# Mutating a minibinder against a DUF4398 domain-containing protein

The target is a DUF4398 domain-containing protein from a Xanthomonadales bacterium.

Target sequence: MSFLRSTAAVSLLLLAACAHAPKERMAADCSPRDAWERVRAGEATQPACDAEEYQRAARLARELGGLEAQRAQLDTNLARLDAGSPEAGQTRRRIRQIDVDIEAIRGVAVTRGLVDNDQAIGSADHQQ

Starting minibinder sequence: MDAAEREARAKYAEYIARVGPPKSVRMKRRRIEGYIVFRFIQNPDDDDDEVLFQVIVPDPDDAQ

Structure prediction before any mutation:
């Protein structure tokens, strides 16, 4: 049914690949926000940007991603435990500690201007 | 007490003036990419730390 459209799709994919080439973004923007956005999007390759503020933003985003992955694994583990077990209690406590660390990283990211504080909910000074 | 901690405690004092002091609190700190994150924490009997207030101040030792 879609064989004739497959030929047209191949042509469109080639144009789309050129239109989505990351070269324009990599060449035009070495800002700390660019670093953050690239890491958060899962891009494995960084541009050759050697500014300290670029590298800090990248490291911060990588730490956030690592904490999120660790939290997701703990959520999976928790789902396999009896809700009232001591192991479930310990797992919930570790998730809470990771969420504290995530909040700290996000707070620094907002303070460094890497993300907007449009989700500011709470009593912390820098998040009002 | 260094300048960063003094600033963090001043902001915490403003916070508890608004919301009232907790029965107990202790402070932890962590360096994160040019900043120090101060967490003001209450320890529930059956849990780990509960963060009541977080403040982020510039790290004075990050000038290198």
């Amino acid at each position: 049914m879609s064989f004739l459209r497959s030929t047209a799709a191949v042509s469109l994919l080639l144009l789309a690949a050129c239109a989505h080439a990351p070269k324009e973004r990599m060449a035009a923007d070495c800002s700390p926000r660019d670093a953050w956005e690239r890491v958060r999007a899962g891009e494995a390759t960084q541009p050759a940007c050697d500014a300290e503020e670029y590298q800090r933003a990248a490291r911060l985003a990588r730490e956030l991603g690592g904490l999120e992955a660790q939290r997701a694994q703990l959520d999976t583990n928790l789902a396999r435990l009896d809700a009232g077990s001591p192991e479930a209690g310990q797992t919930r406590r570790r998730i809470r500690q990771i969420d504290v660390d995530i909040e700290a990283i996000r707070g620094v990211a907002v303070t460094r201007g890497l993300v907007d504080n449009d989700q500011a909910i709470g009593s912390a000074d820098h998040q009002q | 007490m260094d300048a960063a901690e003094r600033e963090a405690r001043a902001k915490y004092a403003e916070y508890i003036a608004r919301v009232g002091p907790p029965k107990s609190v202790r402070m932890k700190r962590r360096r994160i990419e040019g900043y120090i994150v101060f967490r003001f924490i209450q320890n529930p009997d059956d849990d780990d730390d509960e963060v009541l207030f977080q403040v982020i101040v510039p790290d004075p030792d990050d000038a290198q």

All structures and binding outcomes here were predicted by computation, and none was measured in an experiment.

## 1. Glu50Arg and Phe53Tyr

With Glu50Arg and Phe53Tyr, the binder's modelled interface improved over the starting design. Neither position 50, in a loop, nor position 53, in the third strand, held a steady contact with the target before or after. The neighbouring binder residue Gln54, however, began packing against target Glu103 and hydrogen bonding to its backbone. The benefit may therefore have been indirect, and cannot be assigned to either mutation. This mutant became the reference, the design on which further mutants were built and against which they were compared.

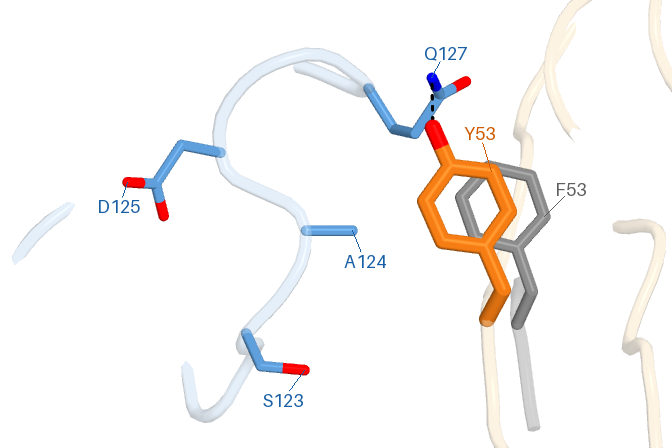
Phe53Tyr near target Ser123, Ala124, Asp125 and Gln127, with the old side chain gray, the new one orange and target residues blue. Only one of the repeated predictions is pictured each time, with dashes for its possible hydrogen bonds; some don't hold up in repeat predictions, and the text doesn't count them.

## 2. Ile32Val and Arg39Tyr

Predicted binding was weaker with Ile32Val and Arg39Tyr. In the binder's first strand, Ile32 had covered a hydrophobic patch formed by target Ala104, Ile105 and Val108. Valine, one carbon shorter, reached only Val108. In the second strand, Tyr39 kept arginine's packing on target Val100 and added Ala104, but gave up the salt bridge to Asp101.

Binder Glu33 also lost its salt bridge to target Arg56, and binder Gln54 let go of target Glu103. Poorer coverage of the patch is a plausible cause, though the mutations were not tested separately.

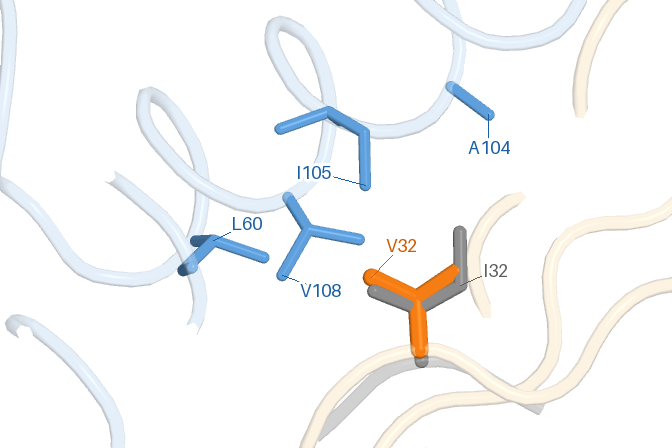
Ile32Val with target Leu60, Ala104, Ile105 and Val108.

## 3. Glu33Gln and Val37Arg

The mutant carrying Glu33Gln and Val37Arg came out far behind in the prediction. It could not be placed on the target with confidence, so only the old contacts offer clues. Binder Glu33, in a loop, had formed salt bridges with target Arg56 and Arg59, packed on Arg56 and Leu60, and hydrogen bonded through its backbone to Arg112. Glutamine has a similar shape but no charge. Meanwhile, arginine put a long, charged side chain where the second strand's Val37 had rested on target Ala104. Either change could have disrupted the fit.

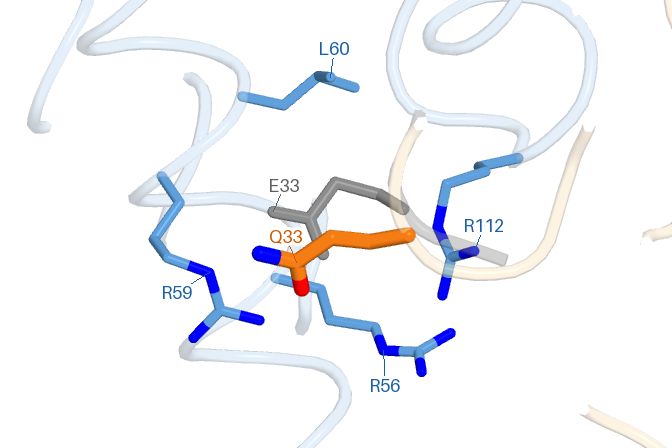
Glu33Gln, laid onto the reference's pose, with target Arg56, Arg59, Leu60 and Arg112.

## 4. Ile32Tyr and Tyr35Asp

Ile32Tyr and Tyr35Asp made the modelled interaction much weaker. Binder Tyr32 kept contact with target Ala104 and Ile105, reached Leu60 and Glu63, and hydrogen bonded to Asp101, but left Val108. In the second strand, Tyr35 had lain across target Val108, Thr111 and Arg112. Aspartate still touched Val108 and formed a salt bridge with Arg112, but lost Thr111.

Binder Glu33 also lost its salt bridge to target Arg56, while binder Gln54 shifted its packing from target Glu103 to Ala104. The new polar contacts may have been poor compensation for the broad surface of an aromatic ring at position 35.

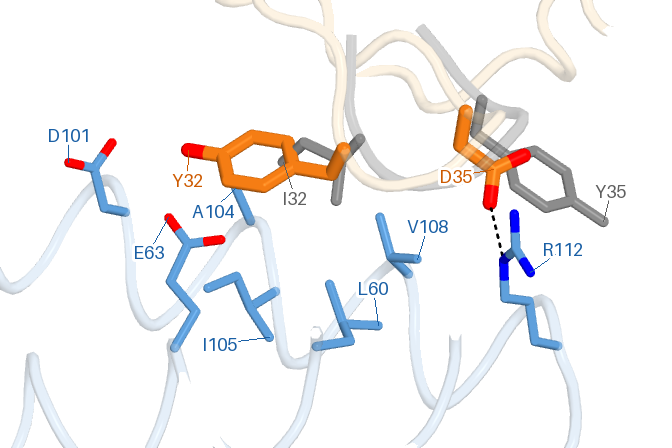
Ile32Tyr and Tyr35Asp with target Leu60, Glu63, Asp101, Ala104, Ile105, Val108 and Arg112.

## 5. Asp47Asn and Asp62Leu

The modelled interface deteriorated when Asp47Asn and Asp62Leu each removed a negative charge from a binder loop. The backbone of Asp47 had hydrogen bonded to target Arg96, whereas asparagine only grazed Arg93. Asp62 had formed a salt bridge with target Arg56, and leucine found no lasting contact. Both acids had faced arginines, so a loss of charge complementarity is a reasonable explanation.

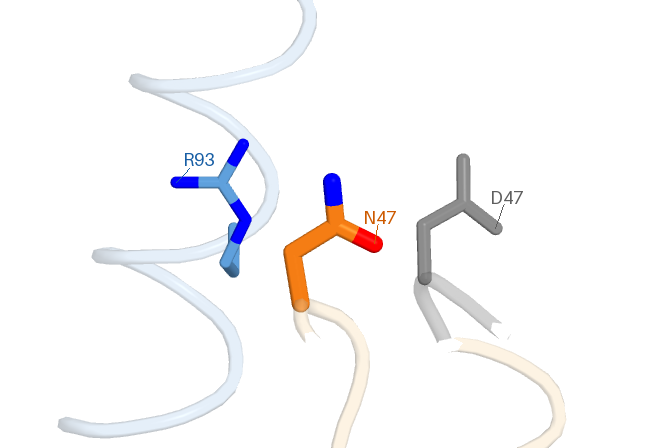
Asp47Asn with target Arg93.

## 6. Gln54Glu and Asp62Lys

Gln54Glu with Asp62Lys left predicted binding far weaker. In the third strand, glutamate lost Gln54's packing and hydrogen bond with target Glu103 and only brushed Ala104. Unlike glutamine, a charged glutamate cannot donate a hydrogen bond to a backbone carbonyl. Binder Lys62 had just a marginal contact with target Arg56 in place of the salt bridge. Each mutation put a charge near a like charge on the target, so repulsion may have contributed at either site.

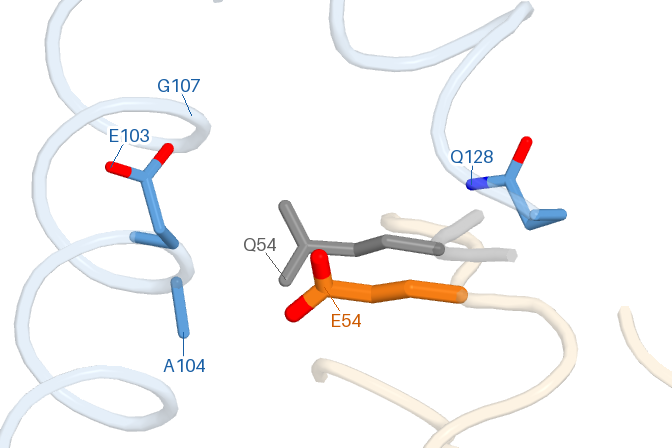
Gln54Glu with target Glu103, Ala104, Gly107 and Gln128.

## 7. Gly34Glu and Gln64Glu

Gly34Glu and Gln64Glu put the binder behind the reference in the prediction. In its loop, Gly34 had scarcely touched target Arg56 and Arg112. Glutamate formed salt bridges with them and packed on Arg56, but the adjacent binder Glu33 lost its backbone hydrogen bond to target Arg112. At the binder's C-terminus, position 64 lost its faint contacts with target Glu53 and Arg56.

Glycine allows backbone angles that other residues adopt poorly. Replacing it may have distorted the loop at a cost greater than the new salt bridges repaid.

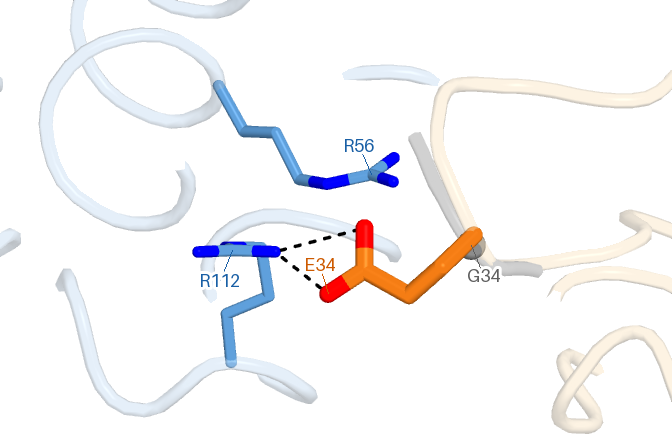
Gly34Glu with target Arg56 and Arg112.

## 8. Tyr53Phe and Asp62Met

The modelled interaction got weaker with Tyr53Phe and Asp62Met. Binder Phe53 packed on target His126, where tyrosine had made no steady contact. Met62, being uncharged, could not keep the salt bridge and only skimmed target Arg56. Every replacement of Asp62 had now accompanied a setback, which suggests that its charge mattered, although another mutation was always present.

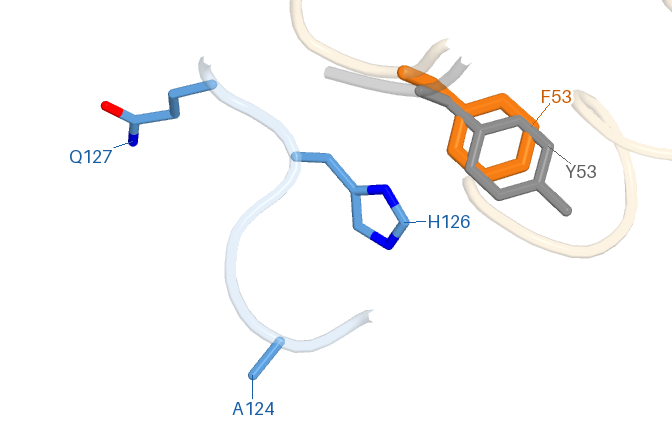
Tyr53Phe with target Ala124, His126 and Gln127.

## 9. Gly34Pro and Asp48Thr

After Gly34Pro and Asp48Thr, the modelled interface deteriorated sharply. Proline touched target Arg56 and Arg112 as lightly as glycine had. Next to it, however, binder Glu33 lost its salt bridge to target Arg59, its packing on Leu60 and its backbone hydrogen bond to Arg112. In another binder loop, Thr48 merely packed on target Arg96, where aspartate had formed a salt bridge.

New packing of binder Ile32 on target Leu60, and of binder Ile56 on target Thr111, did not offset this. As with glutamate at position 34, the disturbance next door suggests that the loop depended on glycine's flexibility.

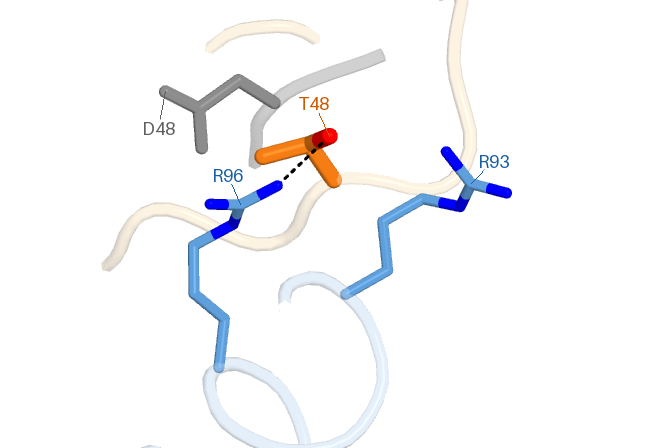
Asp48Thr with target Arg93 and Arg96.

## 10. Arg39Ser and Ile56Val

Arg39Ser and Ile56Val made predicted binding stronger. Binder Ser39 lost arginine's salt bridge to target Asp101 and hardly reached Val100. In the third strand, Val56 stayed on target Gly107 but exchanged Val108 for Thr111.

The binder also shifted on the target. Its Lys28 took up a salt bridge with target Asp101, its Ile41 packed on Val100, and its Val51 reached Glu103. Binder Asp48 lost its salt bridge to target Arg96, and binder Gln54 stopped packing on target Glu103. The smaller side chains may have let the strands settle differently, with other residues taking over Arg39's roles. This mutant became the reference, carrying Glu50Arg and Phe53Tyr forward as well.

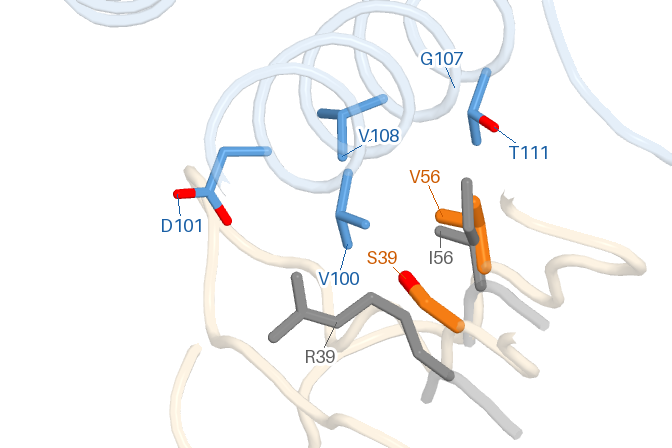
Ile56Val and Arg39Ser with target Val100, Asp101, Gly107, Val108 and Thr111.

## 11. Lys11Arg and Gln54Val

Lys11Arg and Gln54Val left predicted binding about the same. Position 11, in the binder's helix, had no steady target contact with either side chain. Binder Gln54 had hydrogen bonded to the backbone of target Glu103 and Ala104, whereas valine only grazed Ser123. Those hydrogen bonds appeared dispensable in this pose, and the reference was kept.

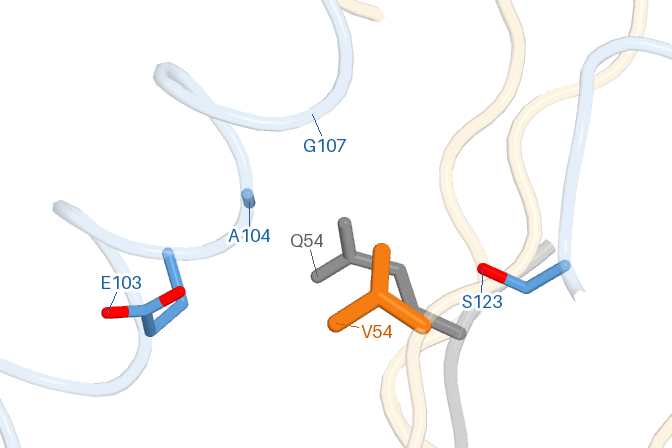
Gln54Val with target Glu103, Ala104, Gly107 and Ser123.

## 12. Arg30Gln and Gln54Asn

The mutant with Arg30Gln and Gln54Asn came out roughly level in the prediction. In the first strand, Arg30's salt bridges to target Glu63 and Asp101 gave way to a hydrogen bond from glutamine to Asp101. The shorter Asn54 only brushed target Glu103 and Ala104. The contacts alone do not explain why these losses cost so little, though binder Lys28 may have supplied enough positive charge near target Asp101.

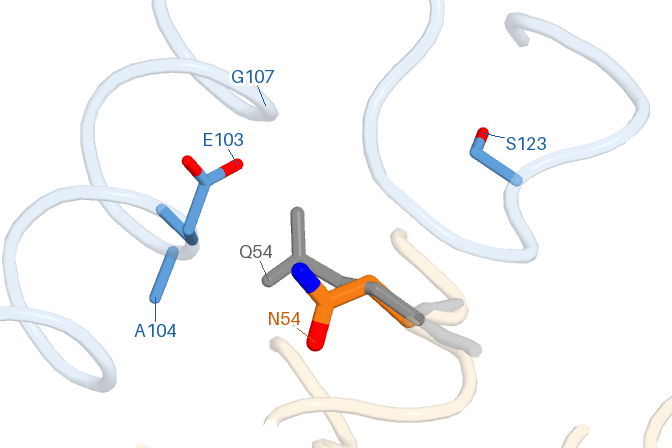
Gln54Asn with target Glu103, Ala104, Gly107 and Ser123.

## 13. Ile41Met and Leu52Phe

With Ile41Met and Leu52Phe, the modelled interaction held steady. In the second strand, methionine packed on target Val100 as isoleucine had, consistent with a site that accepts either aliphatic shape. Position 52, in the third strand, remained without a stable target contact. Binder Val51 lost its packing on target Glu103 at no evident net cost.

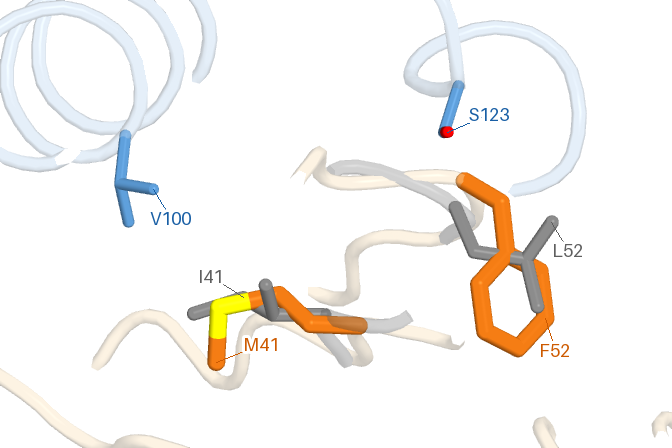
Ile41Met and Leu52Phe with target Val100 and Ser123.

## 14. Tyr15Phe and Gln54Phe

Tyr15Phe and Gln54Phe made little difference to the modelled interface. Position 15, in the binder's helix, lost its packing on target Gln127. Phe54 replaced hydrogen bonding with packing on target Glu103 and Gly107. Nearby, binder Val51 left target Val100 and Glu103, binder Leu52 moved onto Val100, and binder Asp47 gained a salt bridge with target Arg96. These gains and losses may have cancelled.

Valine, asparagine and phenylalanine had all been tolerated at position 54. The earlier setback with glutamate therefore more likely reflected its charge, the accompanying Asp62Lys or the earlier pose.

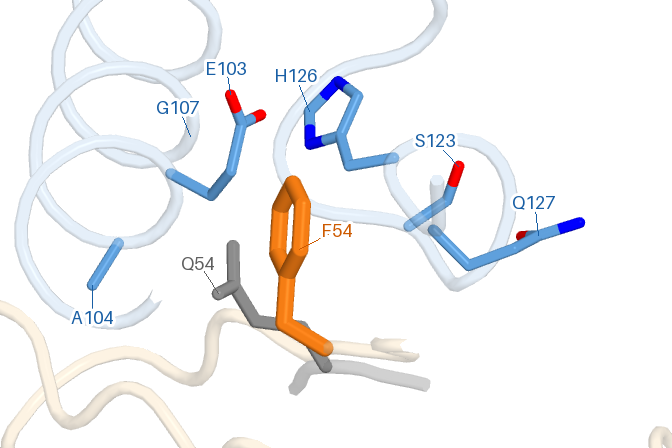
Gln54Phe with target Glu103, Ala104, Gly107, Ser123, His126 and Gln127.

## 15. Tyr53Phe and Val56Ile

Restoring two starting residues through Tyr53Phe and Val56Ile left predicted binding essentially unchanged. Binder Tyr53 had only grazed target Ser123, while phenylalanine packed on Asp125 and Gln127. Ile56 kept target Gly107, swapped Thr111 for Val108 and formed a backbone-to-backbone hydrogen bond with Gln127. Binder Val51 also reached target Ala124. This hints that Ser39 mattered more than Val56 in mutant 10, although the simultaneous change at position 53 prevents a clean comparison.

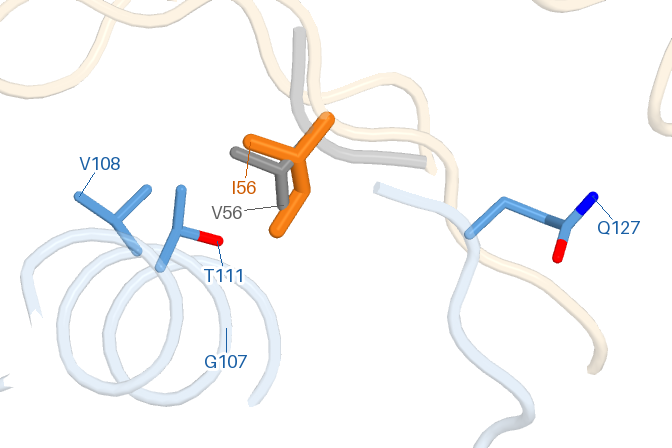
Val56Ile with target Gly107, Val108, Thr111 and Gln127.

## 16. Glu33Lys and Ile41Phe

Predicted binding was much weaker with Glu33Lys and Ile41Phe, and no reliable placement on the target emerged. Binder Glu33 had packed on target Arg56, formed a salt bridge with Arg59 and hydrogen bonded through its backbone to Arg112. Lysine would bring a positive charge into this arginine cluster. Phenylalanine might also have been too bulky where binder Ile41 had met target Val100. Both mutants lacking Glu33 lost a confident pose, which points to its negative charge without isolating it.

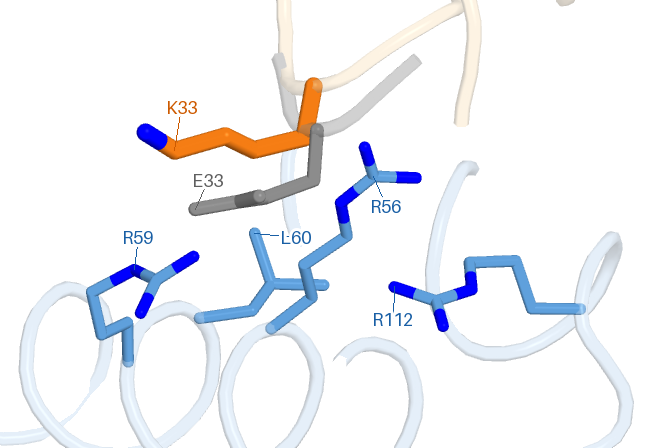
Glu33Lys with target Arg56, Arg59, Leu60 and Arg112.

## The final design

The best design was mutant 10, carrying Arg39Ser, Glu50Arg, Phe53Tyr and Ile56Val. It came out far ahead of the starting design in the prediction, with a confidently modelled interface.

Final sequence: MDAAEREARAKYAEYIARVGPPKSVRMKRRRIEGYIVFSFIQNPDDDDDRVLYQVVVPDPDDAQ

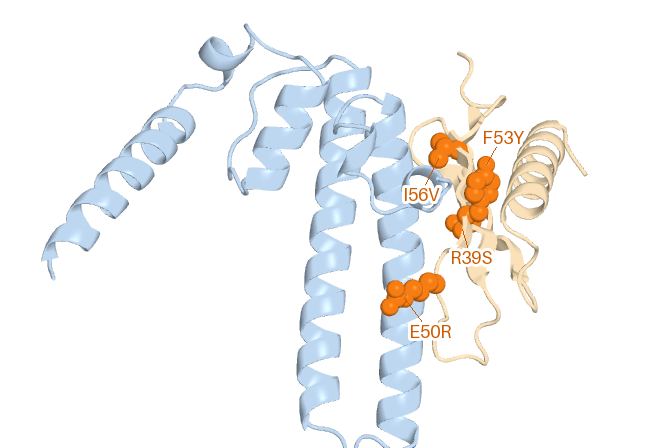
The final complex, with the target pale blue, the binder pale orange and the side chains that differ from the start shown as orange spheres.

## What this target wants from a binder

The predictions favor nonpolar coverage of the target's helical face from Val100 to Thr111. On the binder, that means isoleucine at 32, tyrosine at 35, valine at 37, isoleucine or methionine at 41, and valine or isoleucine at 56. A small serine at 39 appears compatible with the preferred pose, in which binder Lys28 and Arg30 meet target Asp101.

They also favor acidic residues facing the target's arginines, especially binder Glu33 at target Arg59 and binder Asp62 at target Arg56. Glycine at binder position 34 seems to preserve the loop that presents Glu33. Binder position 54 tolerates varied uncharged side chains, and position 30 tolerates glutamine.

Because the mutations came in pairs, the changes to avoid are inferences. They are neutralizing or reversing the charge at binder positions 33 and 62, replacing Gly34, placing an acid at 54, and trading the packing of Ile32, Tyr35 or Val37 for a poorly fitting or charged side chain, even when it offers a new salt bridge.